The target is an endonuclease, possibly a single domain of it: MKWHVYMLRCSDDTIYTGITTDLNRRVEEHNSSLKGAKYTRTRRPTELIYSEQHEDKSSASKREHEIKKFSRVQKLGLLK

The starting binder is a nanobody, numbered sequentially along its chain: QVQLVETGGGLVQPGGSLKLSCAASGSTSSINNMGWYRQAPGKQRELVATMSRRGVAASEDSVKGRFTISRDNAKNTVYLQMNSLKPEDTAVYYCNAQDFSNGVEHYWGQGTQVTVSS

Structure prediction before any mutation:
Amino acid sequence: MKWHVYMLRCSDDTIYTGITTDLNRRVEEHNSSLKGAKYTRTRRPTELIYSEQHEDKSSASKREHEIKKFSRVQKLGLLK
Amino acid sequence: QVQLVETGGGLVQPGGSLKLSCAASGSTSSINNMGWYRQAPGKQRELVATMSRRGVAASEDSVKGRFTISRDNAKNTVYLQMNSLKPEDTAVYYCNAQDFSNGVEHYWGQGTQVTVSS
Repeated sequence: MKWHVYMLRCSDDTIYTGITTDLNRRVEEHNSSLKGAKYTRTRRPTELIYSEQHEDKSSASKREHEIKKFSRVQKLGLLK
Repeated sequence: QVQLVETGGGLVQPGGSLKLSCAASGSTSSINNMGWYRQAPGKQRELVATMSRRGVAASEDSVKGRFTISRDNAKNTVYLQMNSLKPEDTAVYYCNAQDFSNGVEHYWGQGTQVTVSS
């Protein structure tokens, strides 16, 4: 089962980081439902700007934690 | 590679309506989200509305109730119906398509001007 670490650009130009097994479903949830995150619910629409694959949840979670510590410049530096 | 072509921009009076269209061609089978951005003079490009392949839509608060995004997956085309237009809606409107299959790729159209002025 593949995990994704991803970043969204929110409507207030802030960046949200998360993990999921299904990018399409998760982006839809952030944009349309209470199943998204409280943070993004008030900052819609959101745009997927980055993703990377991981083989398991543990690896994805460690990377998510690492990215959440990045400055905005460092986060934007991941985009290619 | 995906190419996007916008049509439907123009000059309208306040309170008027326009419908933008954007047709995608090329490697379109992998497109996930399509949407509309706009950029007014001196401002950053902002996401106006987006729609997933399954029809899940979101739009920014300032256009809710006035703008409607729709999508025809068979034609690889996204539309933006803009009603009750205001001078602050004046901008270049850009079509965007997103491919999530291998990282995230964004494709952009060249833009179409919308001017709301009396």

All structures and binding effects here are computed predictions, and none has been measured.

## Design 1: R54S

The template, meaning the best design so far, is initially the starting nanobody. Its CDR2 residue Arg54 forms a salt bridge with Glu28 on a target helix. Is R54S likely to hurt the interaction?

Yes, it is predicted to hurt badly, and the template stays. The variant has no reliable placement on the target. In this setting, a short, neutral serine apparently cannot make up for the lost charge pair.

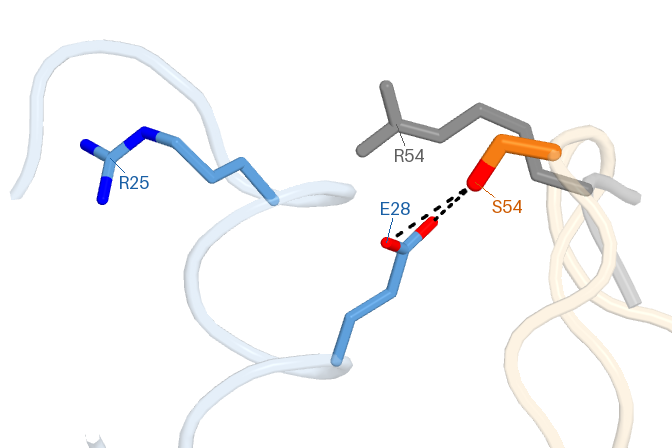
R54S near target Arg25 and Glu28, with the old side chain in gray, the new one in orange and target residues in blue. Throughout, dashed lines are the polar contacts of just the one model drawn; only those that persist from model to model count as bonds in the text.

## Design 2: R53S

The neighboring binder residue, Arg53, makes no lasting contact with the target. Does R53S help, hurt or leave predicted binding alone?

It helps in the prediction, and this design becomes the template. Ser53 makes no lasting contact either, so the contacts do not explain the gain.

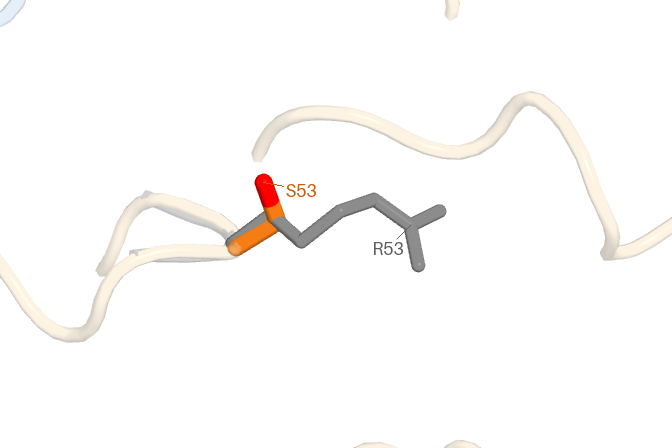
R53S, with no target residue near enough to draw.

## Design 3: N32L

In CDR1, Asn32 lies against the target's helical Asn24 and hydrogen-bonds to it. Is the N32L variant predicted to bind more tightly than the template?

No, modelled binding is much weaker, and the edit is dropped. Leu32 still touches Asn24, but its hydrocarbon side chain cannot hydrogen-bond. The target's amide seems to need a polar partner.

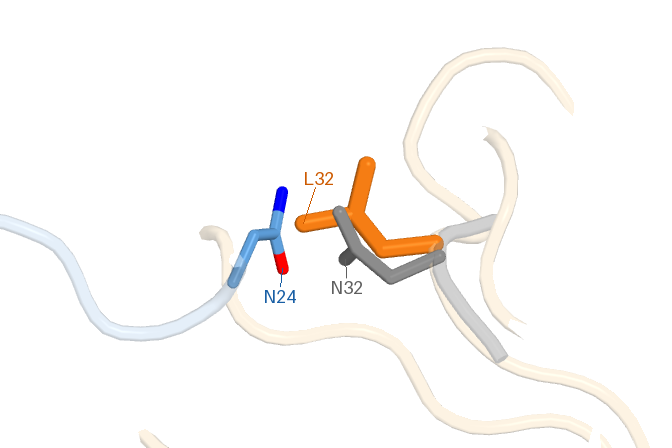
N32L beside target Asn24.

## Design 4: N32T

N32T puts a small hydroxyl-bearing residue in place of the same binder asparagine, the hydrogen-bond partner of target Asn24. Is this variant a poorer predicted binder than the template?

Yes, it is predicted to be poorer, so Asn32 stays. Thr32 keeps the contact but also loses the hydrogen bond. Polarity alone seems insufficient, perhaps because the bond needs asparagine's reach and geometry.

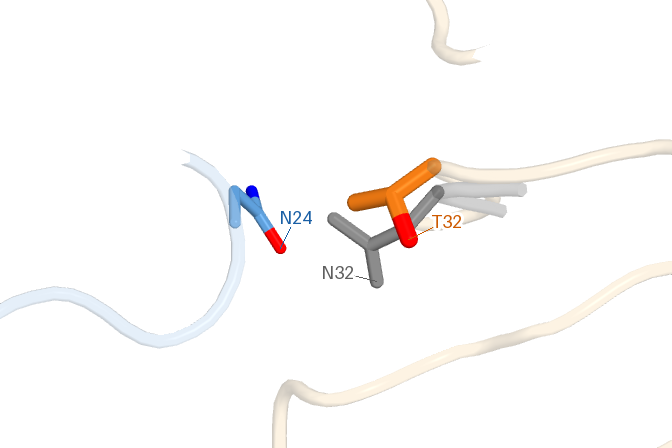
N32T beside target Asn24.

## Design 5: N33F, S52G and R54S

The binder's Asn33 only grazes target Val27. Ser52 rests against target Glu28 and hydrogen-bonds to it, while Arg54 supplies the salt bridge. Where do N33F, S52G and R54S together belong: stronger binder, weaker binder or no change?

They give a stronger predicted binder, and all three enter the template. Phe33 lies across Val27 and Glu28, Gly52 scarcely meets Glu28, and Ser54 hydrogen-bonds to Glu28 through both backbone and side chain. The binder's Phe100 also gains contact with Val27.

R54S, costly by itself in the starting nanobody, is therefore acceptable in new company. Added nonpolar contact and a closer approach of CDR2 may compensate for the salt bridge, though no single edit can be credited.

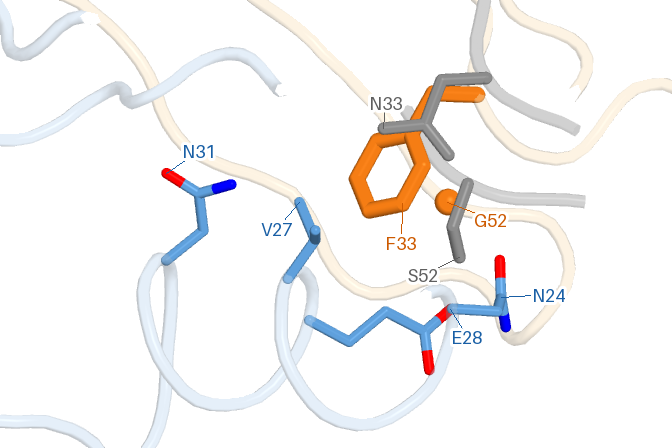
N33F and S52G with target Asn24, Val27, Glu28 and Asn31.

## Design 6: S54G and F100M

The binder's Ser54 now hydrogen-bonds to target Glu28, and Phe100 in CDR3 nestles against target Leu23, Asn24, Val27 and Leu48. Are S54G and F100M likely to damage the interaction?

Yes, the predicted damage is large, and neither is kept. No trustworthy complex emerges. Glycine removes a bonding hydroxyl, and methionine replaces a broad, rigid ring with a flexible chain. Either could be responsible.

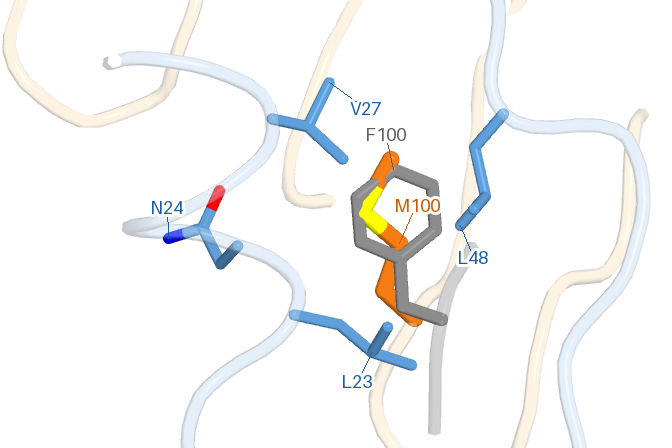
F100M among target Leu23, Asn24, Val27 and Leu48.

## Design 7: F33Y and G52S

The binder's Phe33 covers target Val27 and Glu28, while Gly52 just brushes Glu28. How would you rate F33Y with G52S: helpful, harmful or neutral?

The pair is predicted to be very harmful, and the template stands. Tyr33 keeps Val27 and hydrogen-bonds to the backbone of Glu28, and Ser52 regains its contact and bond with Glu28. Elsewhere, binder His106 gains contact with target Glu47, but Ala58 loses target Pro45 and Phe100 loses Val27. The added hydroxyls may shift the binder enough to cost more in packing than their bonds return.

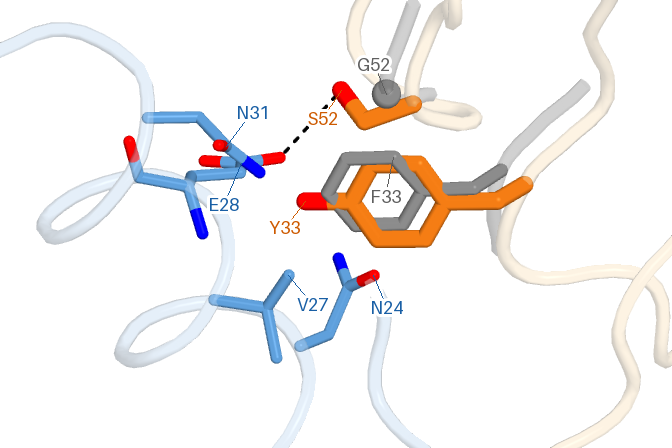
F33Y and G52S with target Asn24, Val27, Glu28 and Asn31.

## Design 8: G103Y and V104L

In CDR3, Gly103 lightly touches target Ser51, and Val104 sits along the target strand at Leu48, Ile49 and Tyr50. Do G103Y and V104L give tighter predicted binding than the template?

No, computed binding is far weaker, and both are discarded. Tyr103 finds no stable partner, and Leu104 touches Leu48 and Ile49 but loses Tyr50. Valine's compact shape may suit the strand better, or the loop may need glycine's flexibility.

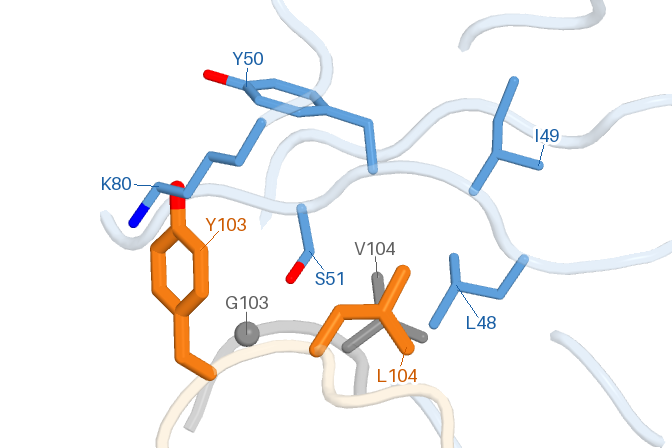
G103Y and V104L near target Leu48, Ile49, Tyr50 and Ser51.

## Design 9: G52L

The binder's Gly52 makes only glancing contact with target Glu28. Does G52L, which adds a bulky nonpolar side chain, make a poorer predicted binder?

Yes, a much poorer one in the model, so glycine stays. The variant cannot be placed with confidence. Leucine may crowd the space between CDR2 and the target helix.

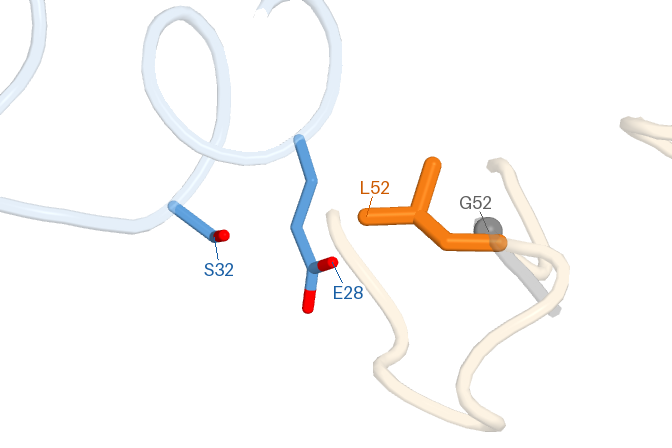
G52L near target Glu28 and Ser32.

## Design 10: H106K

His106 in CDR3 hydrogen-bonds to the backbone of target Leu48, next to the acidic Glu47. Would you class H106K as stronger, weaker or unchanged?

It is predicted to be a weaker binder and is not carried forward. Lys106 keeps the backbone bond and adds a salt bridge with Glu47, but binder Val104 loses contact with target Ile49. The charge pair may be worth less than a close fit along the strand, especially as it restrains a long, flexible side chain.

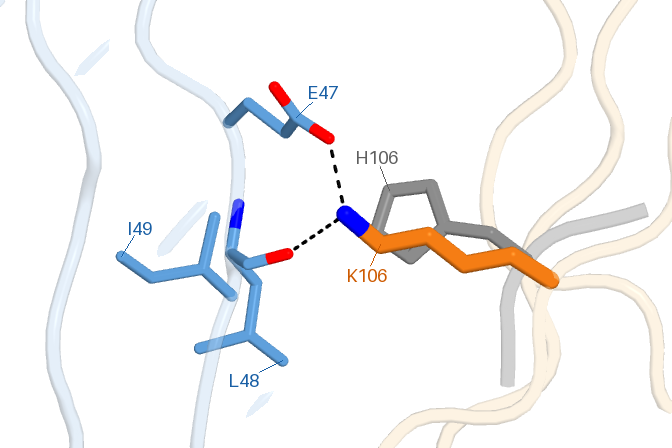
H106K with target Glu47, Leu48 and Ile49.

## Design 11: F100I and V104G

The binder's Phe100 contacts target Leu23, Asn24, Val27 and Leu48, while Val104 contacts Leu48, Ile49 and Tyr50. Should we expect F100I with V104G to hurt the interaction?

Yes, the predicted loss is severe, and the template is unchanged. No convincing bound arrangement is found. Both edits shrink nonpolar side chains, probably stripping away much of CDR3's grip, although their shares cannot be separated.

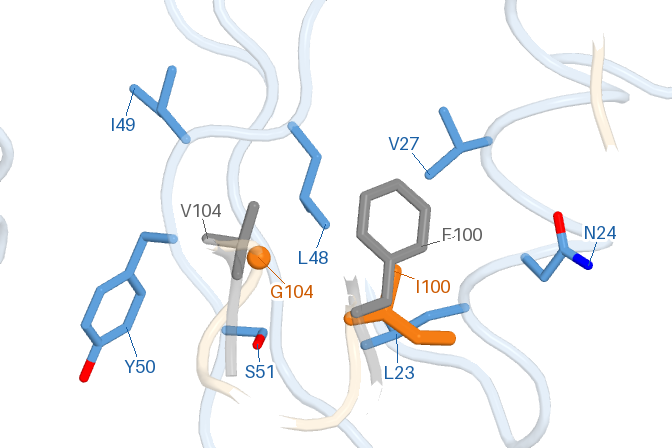
F100I and V104G with target Leu23, Asn24, Val27 and the stretch from Leu48 to Ser51.

## Design 12: V56I and Q98R

Val56 in CDR2 leans on target Glu28, and Gln98 in CDR3 skims target Glu47 and Leu48. Are V56I and Q98R together helpful, harmful or neutral?

They are strongly harmful in the prediction, and both are dropped. The model gives no dependable complex, so there is no evidence that Arg98 pairs with Glu47. Extra bulk at either site might obstruct the fit.

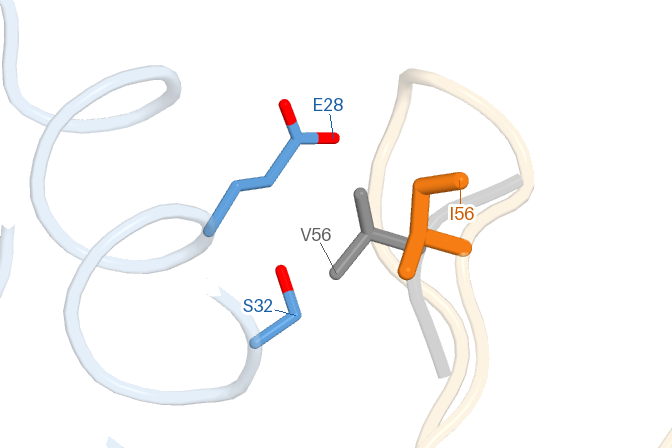
V56I near target Glu28 and Ser32, with the variant laid onto the earlier design's pose.

## Design 13: F33L and S53G

The binder's Phe33 rests on target Val27 and Glu28, and Ser53 is in marginal contact with target Asn24 and Glu28. Is the variant with F33L and S53G predicted to bind more tightly?

No, it is predicted to bind far more weakly and is set aside. Its position on the target is unresolved. Leucine may cover the helix less well than a flat ring, or a second consecutive glycine may leave CDR2 too loose.

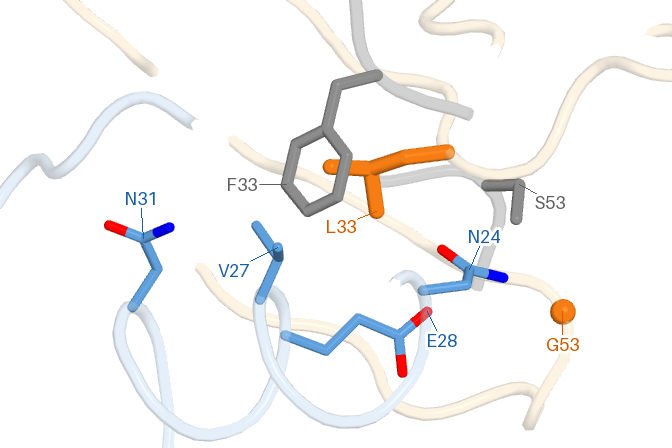
F33L and S53G with target Asn24, Val27, Glu28 and Asn31.

## Design 14: V56G and A57T

In CDR2, Val56 presses against target Glu28, while Ala57 grazes target Asn31 and Ser32. Do V56G and A57T make a poorer predicted binder than the template?

No, they make a better one in the model, and both join the template. Gly56 leaves Glu28 and only brushes Ser32, while Thr57 keeps the same faint contacts as alanine. Elsewhere, binder Ser53 gains hydrogen bonding to Glu28, and His106 settles against target Glu47. Removing valine may let the serines surround Glu28 more closely, but a contribution from threonine cannot be excluded.

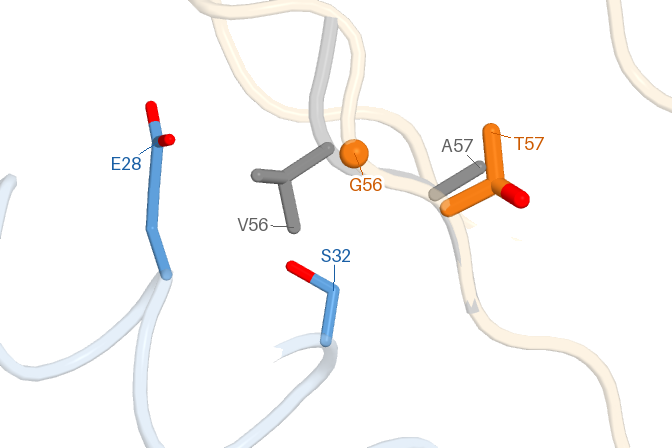
V56G and A57T near target Glu28 and Ser32.

## Design 15: G52V

In the new template, binder Gly52 still hardly touches target Glu28. Which bin fits G52V: stronger binder, weaker binder or no change?

It is a much weaker predicted binder, so the edit is rejected. Val52 makes contact with Glu28, and binder Leu47 picks up target Thr46, but Ser53 loses both its backbone and side-chain hydrogen bonds to Glu28. The branched side chain probably disturbs the loop's fit around the glutamate.

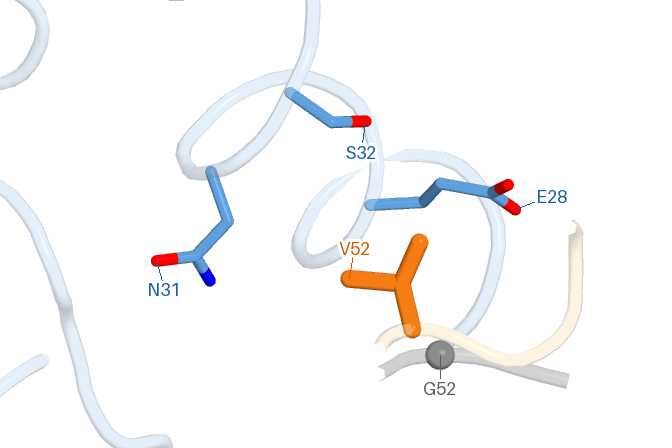
G52V with target Glu28, Asn31 and Ser32.

## Design 16: F33L and V104Y

The binder's Phe33 contacts Val27 and Glu28 on the target helix, and Val104 contacts Leu48, Ile49 and Tyr50 on the strand. Is combining F33L with V104Y likely to hurt?

Yes, it is predicted to hurt greatly, and the template holds. No credible docking results. Leucine may underfill one site or tyrosine overfill the other. F33L has now appeared in two large predicted losses, but each time with another edit.

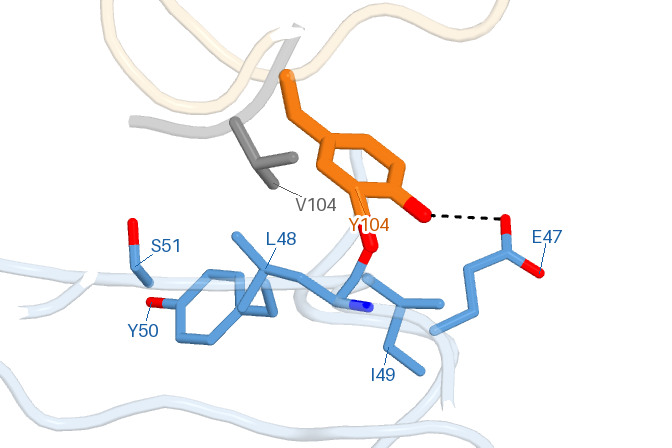
V104Y beside the target strand from Glu47 to Ser51.

## Design 17: G52L

G52L returns, now in a template carrying Gly56 and Thr57. The binder glycine it replaces has only a faint contact with target Glu28. Does the edit help, hurt or make no difference here?

It is predicted to hurt, though by less than before, and Gly52 remains. Leu52 lies against target Glu28 and Asn31. Binder Ser53 gains a hydrogen bond to target Asn24, but Asn32 loses its packing there. The altered loop may accommodate leucine more readily, yet the added bulk still seems to disturb neighboring contacts.

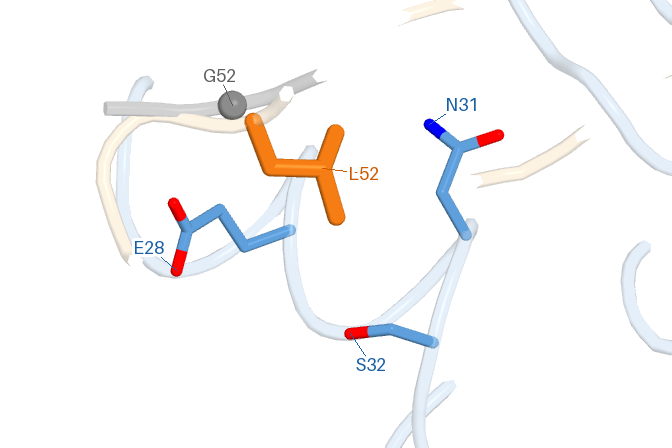
G52L with target Glu28, Asn31 and Ser32.

## Design 18: F33Y, S53R and G56V

The binder's Phe33 covers target Val27 and Glu28, Ser53 hydrogen-bonds to Glu28 through backbone and side chain, and Gly56 grazes target Ser32. Are F33Y, S53R and G56V predicted to bind more tightly than the template?

No, modelled binding is far weaker, and none is kept. Tyr33 again touches Val27 and bonds to the backbone of Glu28. Arg53 makes no lasting contact, and Val56 only brushes Glu28 and Ser32. Losing the Ser53 bonds without gaining a salt bridge is a plausible cause, though all three edits may contribute.

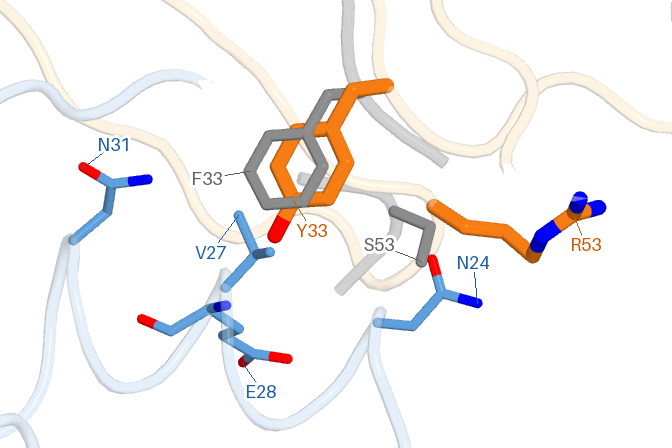
F33Y and S53R with target Asn24, Val27, Glu28 and Asn31.

## What the target wants

Design 14 is the best overall. It carries N33F, S52G, R53S, R54S, V56G and A57T, has a confidently modelled interface, and is predicted to bind far better than the start.

Its sequence is: QVQLVETGGGLVQPGGSLKLSCAASGSTSSINFMGWYRQAPGKQRELVATMGSSGGTASEDSVKGRFTISRDNAKNTVYLQMNSLKPEDTAVYYCNAQDFSNGVEHYWGQGTQVTVSS

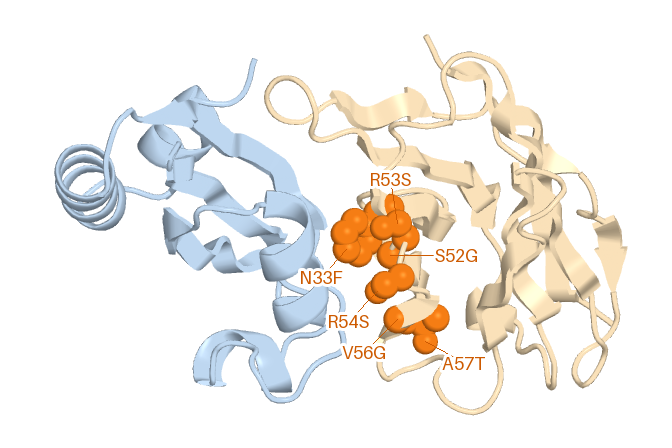
The final complex, with the target in pale blue, the binder in pale orange and side chains that differ from the start as orange spheres.

On the target helix, the predictions favor binder Asn32 as a hydrogen-bond partner for Asn24, and Phe33 over Val27 and Glu28. Around target Glu28 they favor a compact CDR2, with serines at 53 and 54 supplying hydrogen bonds and glycines at 52 and 56 apparently leaving room. These choices depend on context, since Ser54 alone is a large predicted loss in the starting nanobody.

In CDR3, the predictions favor keeping Phe100 between target Leu23, Val27 and Leu48, compact Val104 along the strand, and His106 bonded to the Leu48 backbone. Positions 100 and 104, like 33, were changed only alongside other edits, so their individual preferences are less certain. Binder Tyr37 hydrogen-bonds to target Glu47, and binder Leu47, Ala58 and Glu60 contact target Pro45, but none of these was varied.

The predictions disfavor bulk at binder position 52, arginine at 53, losing the amide at 32, and gaining a hydrogen bond or salt bridge at the expense of existing packing.